Biochemist: A tryptophan sits among the charged side chains on this helical face of an LprI family lysozyme inhibitor from Bacillaceae, our target: MKEKYVKKINETKSEVEKLEATDSSTYALKKVEDDRWEIWDKLLNEIYGALKEQLSAEEMDQLKEEQRNWIKNRDERALEASLKYKGGTQEHLEYSAVSANITEERCYELVEDYMK

The starting nanobody is: QVKLEESGGGSVQAGGSLRLSCAASGHTSSTLNMGWFRQVPGKEREGVARIIPLFGITWYADSVRDRFTISQDNAKNTVYLQMNSLKLEDTAIYYCTLGENFTLYIFDDIVVWGQGTQVTVSS

The two are predicted to dock like this:
Amino acid sequence: MKEKYVKKINETKSEVEKLEATDSSTYALKKVEDDRWEIWDKLLNEIYGALKEQLSAEEMDQLKEEQRNWIKNRDERALEASLKYKGGTQEHLEYSAVSANITEERCYELVEDYMK
Amino acid sequence: QVKLEESGGGSVQAGGSLRLSCAASGHTSSTLNMGWFRQVPGKEREGVARIIPLFGITWYADSVRDRFTISQDNAKNTVYLQMNSLKLEDTAIYYCTLGENFTLYIFDDIVVWGQGTQVTVSS
């Protein structure tokens, strides 16, 4: 199980590294970061689903609550980072970039901490 | 205490368009997001689209990307799903949802479901 998802994390890193903005506009840059966040979110949910099949009901209930708190923390951290650029074109970009980075990190954490 | 009221379902020929609407009353926080799920006959419910109110960030299932558009009217607490270039495989019950996660793939985070509206695509 763990080796499978370590491989998927590495494949996902390669996939996101291939993302390219269509031009240098803020819109194109935001699109890249929005897409990067979506790609990591998809993997995170796949990892969570695999853990749901592996963990006991009690362990899974605990992980579910941990994930809810993690999401709140991710959103708060992304918002805080974006507010450094409040009112500017980088506000959305920073929110998505930070959210993507934190989501990527969580994929590693769940695999390392919960998979056998 | 949030309620979701859906509208806009119906029958349409393949290649046609429909627009679904979902009004939320009592919408409470920026950590909750609105979205659309669907259930194709004989299959599990699947995510279609979600929108994060803060920056209007949208996520789409690969099967509907570039054909469906989710949008919002913050003044009315309403989200819309514009469905273009409809295919036979889009036939399903469509559910408006309110969730805690910014994901299409985990049903565990949905706290409110609409009653569903039927979309039927015929050739």

What are we looking at?

Structural biologist: Structures and outcomes here all come from computer prediction, with no binding measured. Numbering runs sequentially along each chain. That tryptophan, target Trp37, meets both CDR2 and CDR3. Each round mutates the reference, the best design so far.

Biochemist: What happens with Ile57 to Leu in CDR2, plus Phe102 to Tyr and Asp108 to Glu in CDR3?

Structural biologist: They come out behind in the prediction. In the reference, Ile57 and Phe102 both rest on target Trp37, and Asp108 pairs with target Lys52. The variant has no reliable placement, so the cause is unclear.

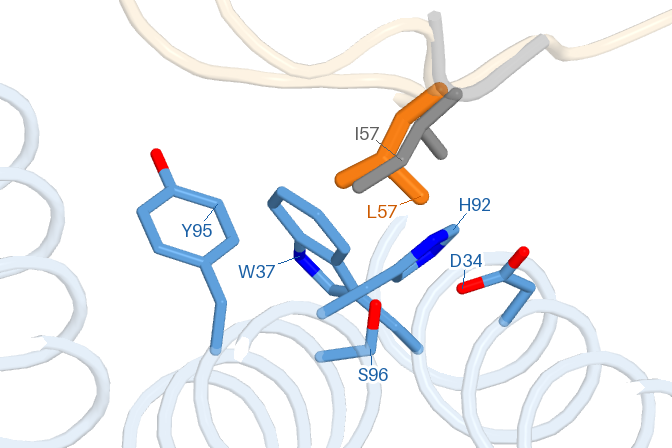
Ile57 to Leu overlaid on the reference pose near Trp37, His92 and Tyr95, with old side chains gray, new orange and target residues blue. Dashes in these pictures mark polar contacts in a single prediction; only those that persist from model to model count as bonds in the text.

Biochemist: And Thr103 to Phe with Ile106 to Gln, both in CDR3?

Structural biologist: That is predicted to destabilize the complex. Phe103 reaches target Leu44, Trp70 and Ile71 but cannot make threonine's hydrogen bonds to Asp41 and Asn45. Gln106 only grazes target Asn45 and Tyr48, where isoleucine packed. The added nonpolar contact apparently fails to compensate.

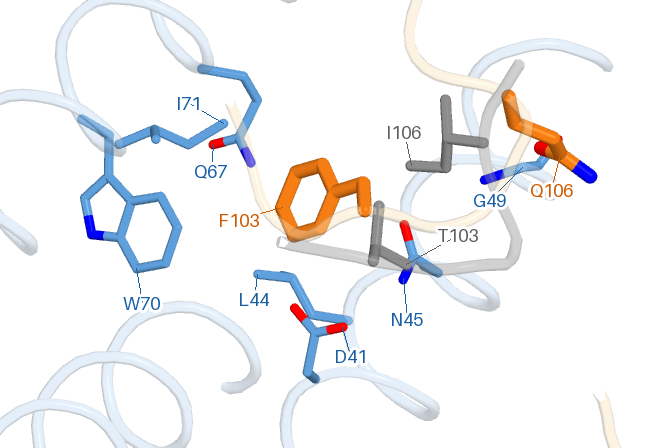
Thr103 to Phe and Ile106 to Gln near target Asp41, Asn45 and Trp70.

Biochemist: Phe55 to His in CDR2, with Thr103 to Arg and Ile106 to Tyr?

Structural biologist: The variant falls far behind in the prediction, with no trustworthy pose. Phe55 lay against target Glu91, His92 and Tyr95. Histidine is more polar, and arginine may crowd threonine's site.

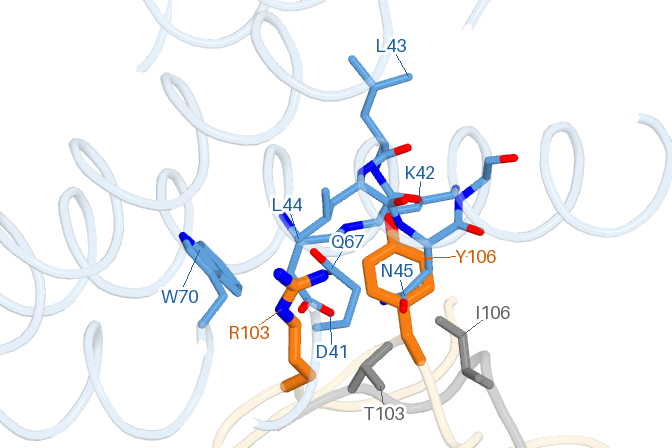
Thr103 to Arg and Ile106 to Tyr overlaid on the reference pose near target Asp41 and Asn45.

Biochemist: Leu54 to Ser in CDR2, with Leu104 to Lys and Tyr105 to Gln in CDR3?

Structural biologist: Strong destabilization is predicted, and the docking is uncertain. Leu54 covered target Tyr95, Tyr105 touched Lys42 and Asn45, and Leu104 had no consistent partner. Losing so much hydrophobic surface may be responsible.

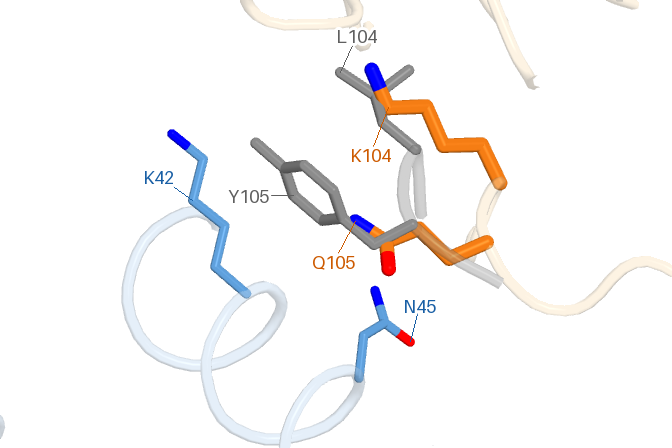
Tyr105 to Gln and Leu104 to Lys, with target Lys42 and Asn45.

Biochemist: What about Phe102 to Leu, Tyr105 to Thr and Ile106 to Leu?

Structural biologist: The prediction puts them behind, without a dependable pose. CDR3 gives up the rings that met target Trp37 and Asn45, and smaller side chains may cover them poorly.

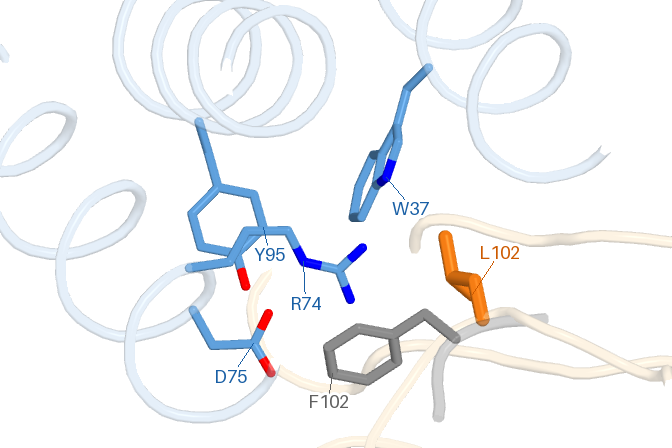
Phe102 to Leu near target Trp37, Arg74 and Asp75.

Biochemist: Suppose Phe55 and Phe102 both become Leu?

Structural biologist: This is predicted to destabilize the complex greatly. No clear pose emerges. Leucine stays hydrophobic, so flat ring shape probably matters beside target Tyr95, Trp37 or both.

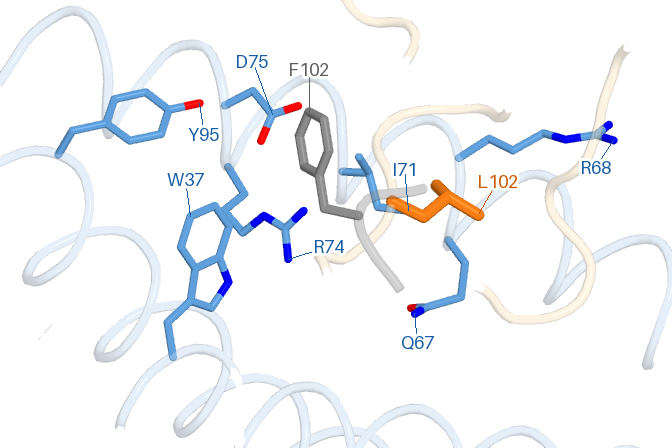
Phe102 to Leu overlaid on the reference pose near target Trp37 and Asp75.

Biochemist: Leu54 to Ile, Ile57 to Pro and Tyr105 to Asp?

Structural biologist: Far behind in the prediction, and not reliably docked. Proline could distort CDR2 where it met target Trp37, His92 and Tyr95, while aspartate brings negative charge near target Asp41.

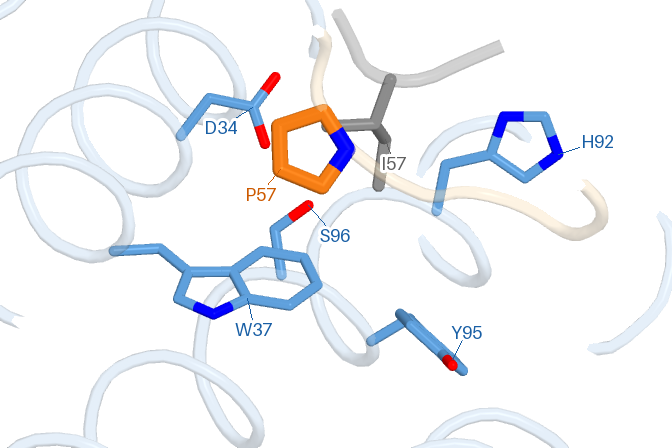
Ile57 to Pro near target Trp37, His92 and Tyr95.

Biochemist: Ile52 to Leu in CDR2, with Tyr105 to Trp and Asp108 to Glu?

Structural biologist: These are predicted to stabilize the complex and become the reference. Position 52 moves from target Trp37 to Tyr95. Trp105 keeps the contact with target Asn45 but not Lys42. The longer Glu108 trades a salt bridge to target Lys52 for a hydrogen bond to Tyr48. No single mutation can take the credit.

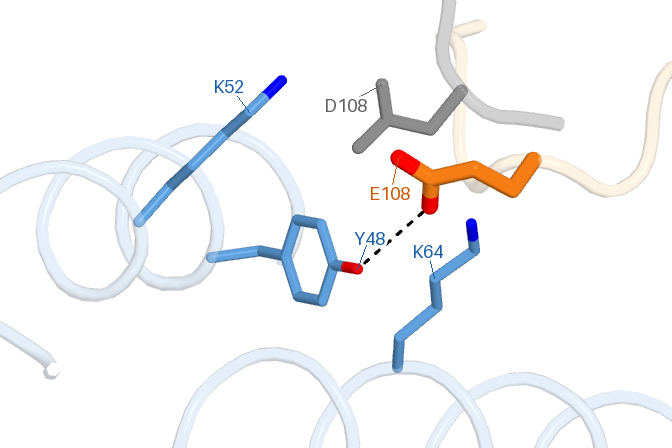
Asp108 to Glu with target Tyr48, Lys52 and Lys64.

Biochemist: From there, Phe55 to Val and Ile106 to Met?

Structural biologist: The pair comes out far behind in the prediction. Val55 retains target Tyr95 but loses Glu91 and His92. Methionine reaches target Tyr48, Gln67 and Ile71, where Ile106 only brushed Asn45, so the missing ring is the likelier culprit.

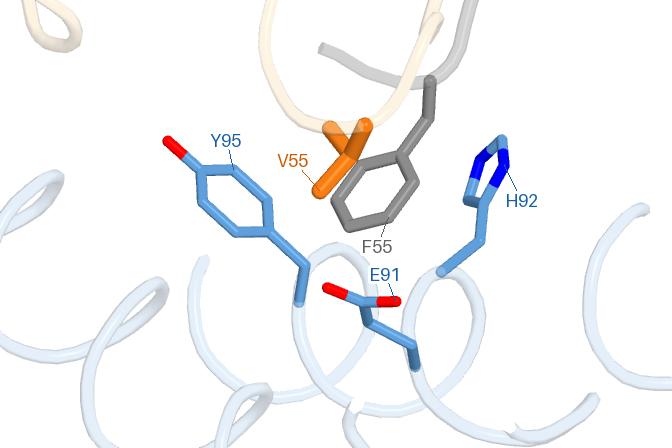
Phe55 to Val with target Glu91, His92 and Tyr95.

Biochemist: What if Trp105 returns to Tyr, and Glu108 to Asp?

Structural biologist: Reverting them is predicted to destabilize the complex. Either ring meets target Asn45, but Asp108 misses the Tyr48 hydrogen bond, and binder Phe102 leaves target Trp37. With Leu52 held constant, at least one of Trp105 and Glu108 seems to contribute.

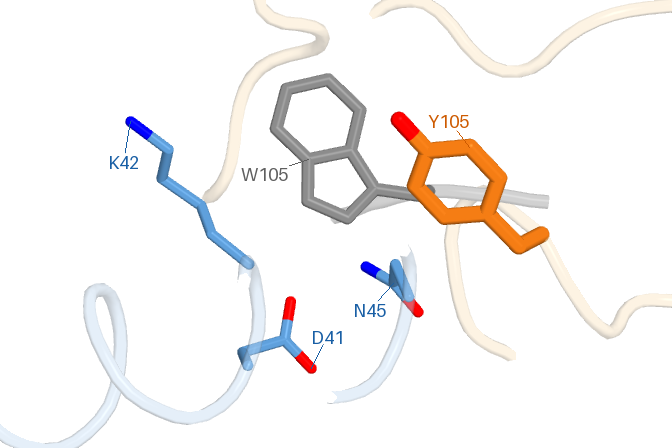
Trp105 to Tyr near target Asp41, Lys42 and Asn45.

Biochemist: Phe55 to Lys, Phe102 to Trp and Thr103 to Pro?

Structural biologist: A large destabilization is predicted, with no credible pose. Lysine replaces the ring beside target His92, tryptophan may crowd target Trp37, and proline lacks the hydroxyl for target Asp41 and Asn45.

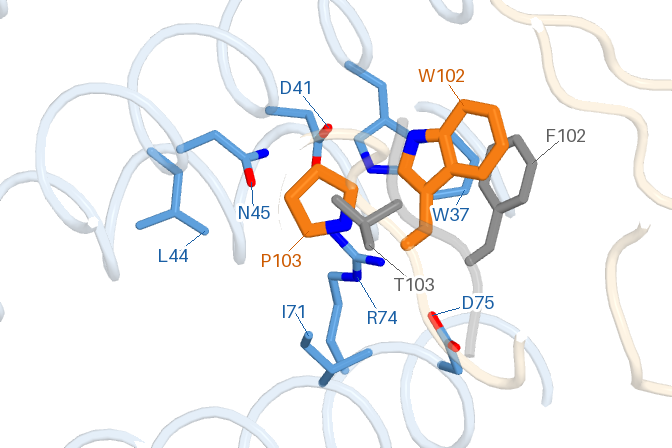
Phe102 to Trp and Thr103 to Pro overlaid on the reference pose near target Trp37 and Asp41.

Biochemist: Leu32 to Tyr in CDR1, with Ile110 to Gln in CDR3?

Structural biologist: They come out ahead in the prediction and join the reference. Neither original residue had a steady partner. Gln110 now lies against target Arg68, which also gains a salt bridge from binder Asp109. A polar neighbour plausibly suits that arginine. Tyr32 makes no lasting contact, leaving its role unexplained.

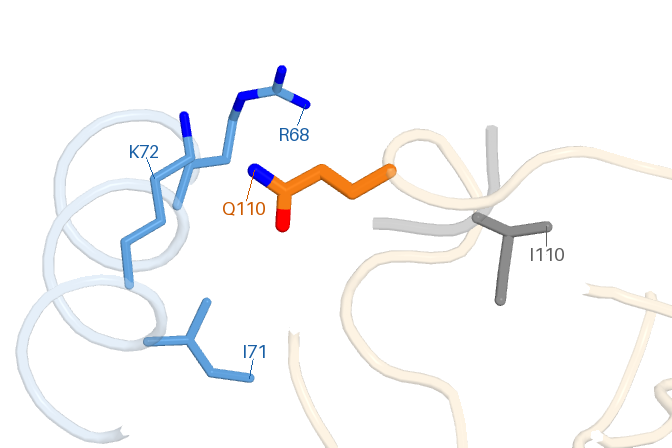
Ile110 to Gln near target Arg68, Ile71 and Lys72.

Biochemist: Leu52 back to Ile, Thr103 to Ser and Gln110 back to Ile?

Structural biologist: The prediction leaves these far behind. Ile52 returns from target Tyr95 to Trp37, and Ile110 loses Arg68. Thr103 hydrogen-bonded to target Asp41 and leaned on Ile71, but serine hardly reaches either, so threonine's methyl may help seat the loop.

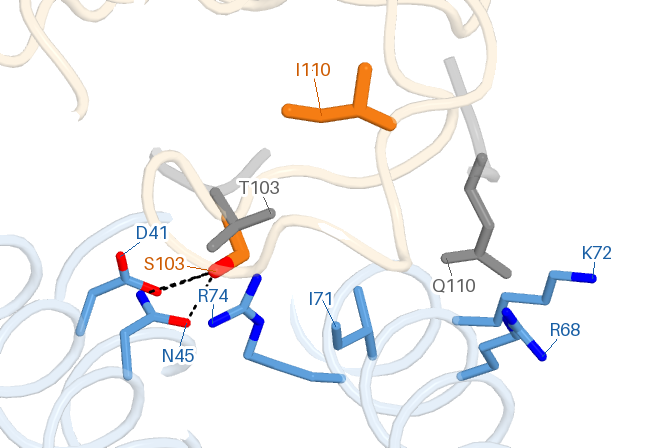
Thr103 to Ser and Gln110 to Ile near target Asp41, Arg68 and Ile71.

Biochemist: Ile57 to Phe, with Asn101 to Glu in CDR3?

Structural biologist: They are predicted to destabilize the complex substantially. Phe57 adds target Trp37 to its Asp34 and His92 contacts, but binder Trp59 loses Trp37, suggesting crowding. Glu101 forfeits asparagine's hydrogen bond to target Asp75, whose charge may repel it.

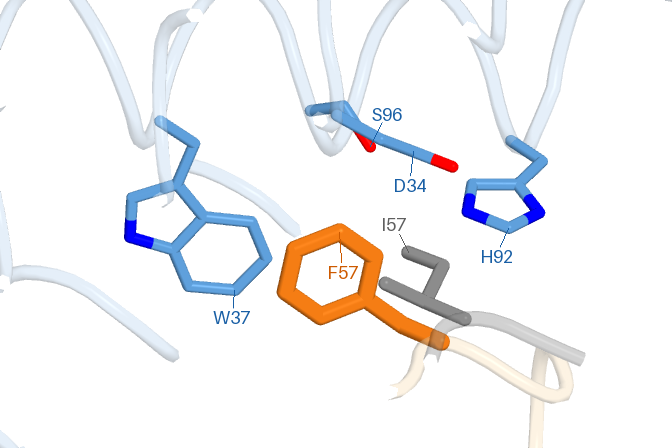
Ile57 to Phe near target Asp34, Trp37 and His92.

Biochemist: Within CDR3, Glu100 to Met, Phe102 to Glu and Asp109 to Glu?

Structural biologist: That variant finishes far behind in the prediction, and its pose shifts. Met100 gains target Ile71 and Lys72, and Glu109 pairs with Lys64 as well as Arg68. But position 102 loses target Trp37 and its backbone hydrogen bonds to Arg74 and Asp75, which probably costs more.

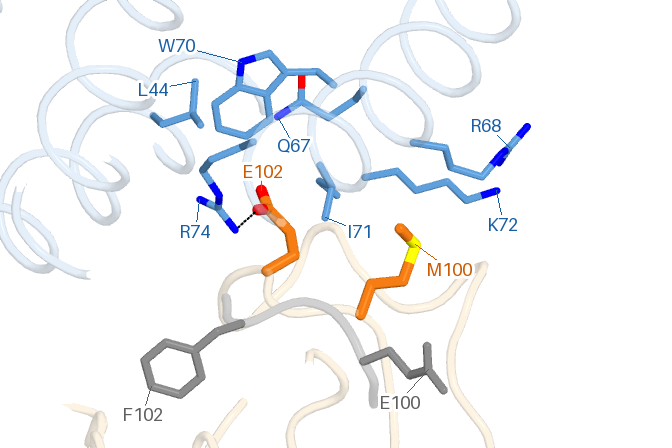
Phe102 to Glu and Glu100 to Met near target Ile71, Lys72 and Arg74.

Biochemist: Trp59 to Leu in CDR2, with Asp109 to Glu and Gln110 to Tyr?

Structural biologist: Marked destabilization is predicted. Trp59 spanned target Trp37, Glu38 and Asp41, whereas the smaller leucine reaches only Glu38. Glu109 keeps the salt bridge to target Arg68, but Tyr110 loses touch with it.

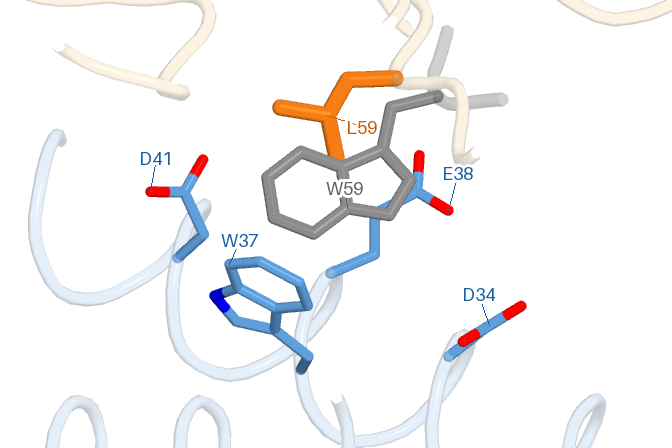
Trp59 to Leu near target Trp37, Glu38 and Asp41.

Biochemist: Which design is best overall?

Structural biologist: The one carrying Tyr32, Leu52, Trp105, Glu108 and Gln110, which comes out far ahead of the start in the prediction, with a confidently modelled interface: QVKLEESGGGSVQAGGSLRLSCAASGHTSSTYNMGWFRQVPGKEREGVARILPLFGITWYADSVRDRFTISQDNAKNTVYLQMNSLKLEDTAIYYCTLGENFTLWIFEDQVVWGQGTQVTVSS

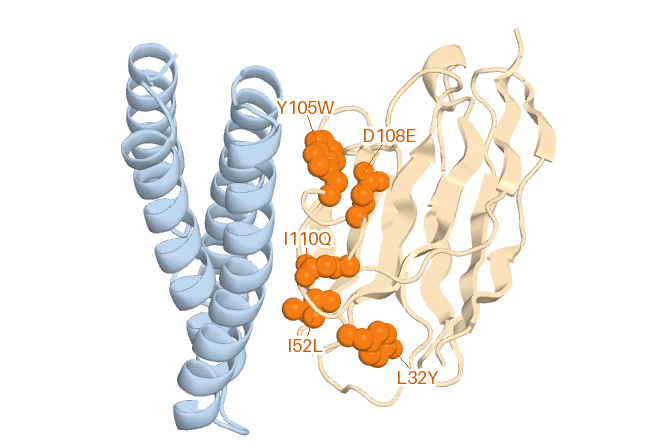
The final complex, target pale blue and binder pale orange, with side chains that differ from the start as orange spheres.

Biochemist: So what does this target want from a binder?

Structural biologist: The predictions favor aromatic cover: Phe55 against target His92 and Tyr95, Trp59 and Phe102 against Trp37, and Trp105 against Asn45, with aliphatic Leu52 and Ile57 filling in.

They also favor compact polar partners, Asn101 for target Asp75 and Thr103 for Asp41. Framework Asp62 and Arg65 complement target Lys42 and Glu38, while Asp109, Gln110 and Phe107 meet target Arg68, though the framework pair and Phe107 are never varied.

They disfavor shrinking the rings, replacing Thr103, and putting proline or extra acids in the contact loops. Since every round combines mutations, these individual preferences remain inferences.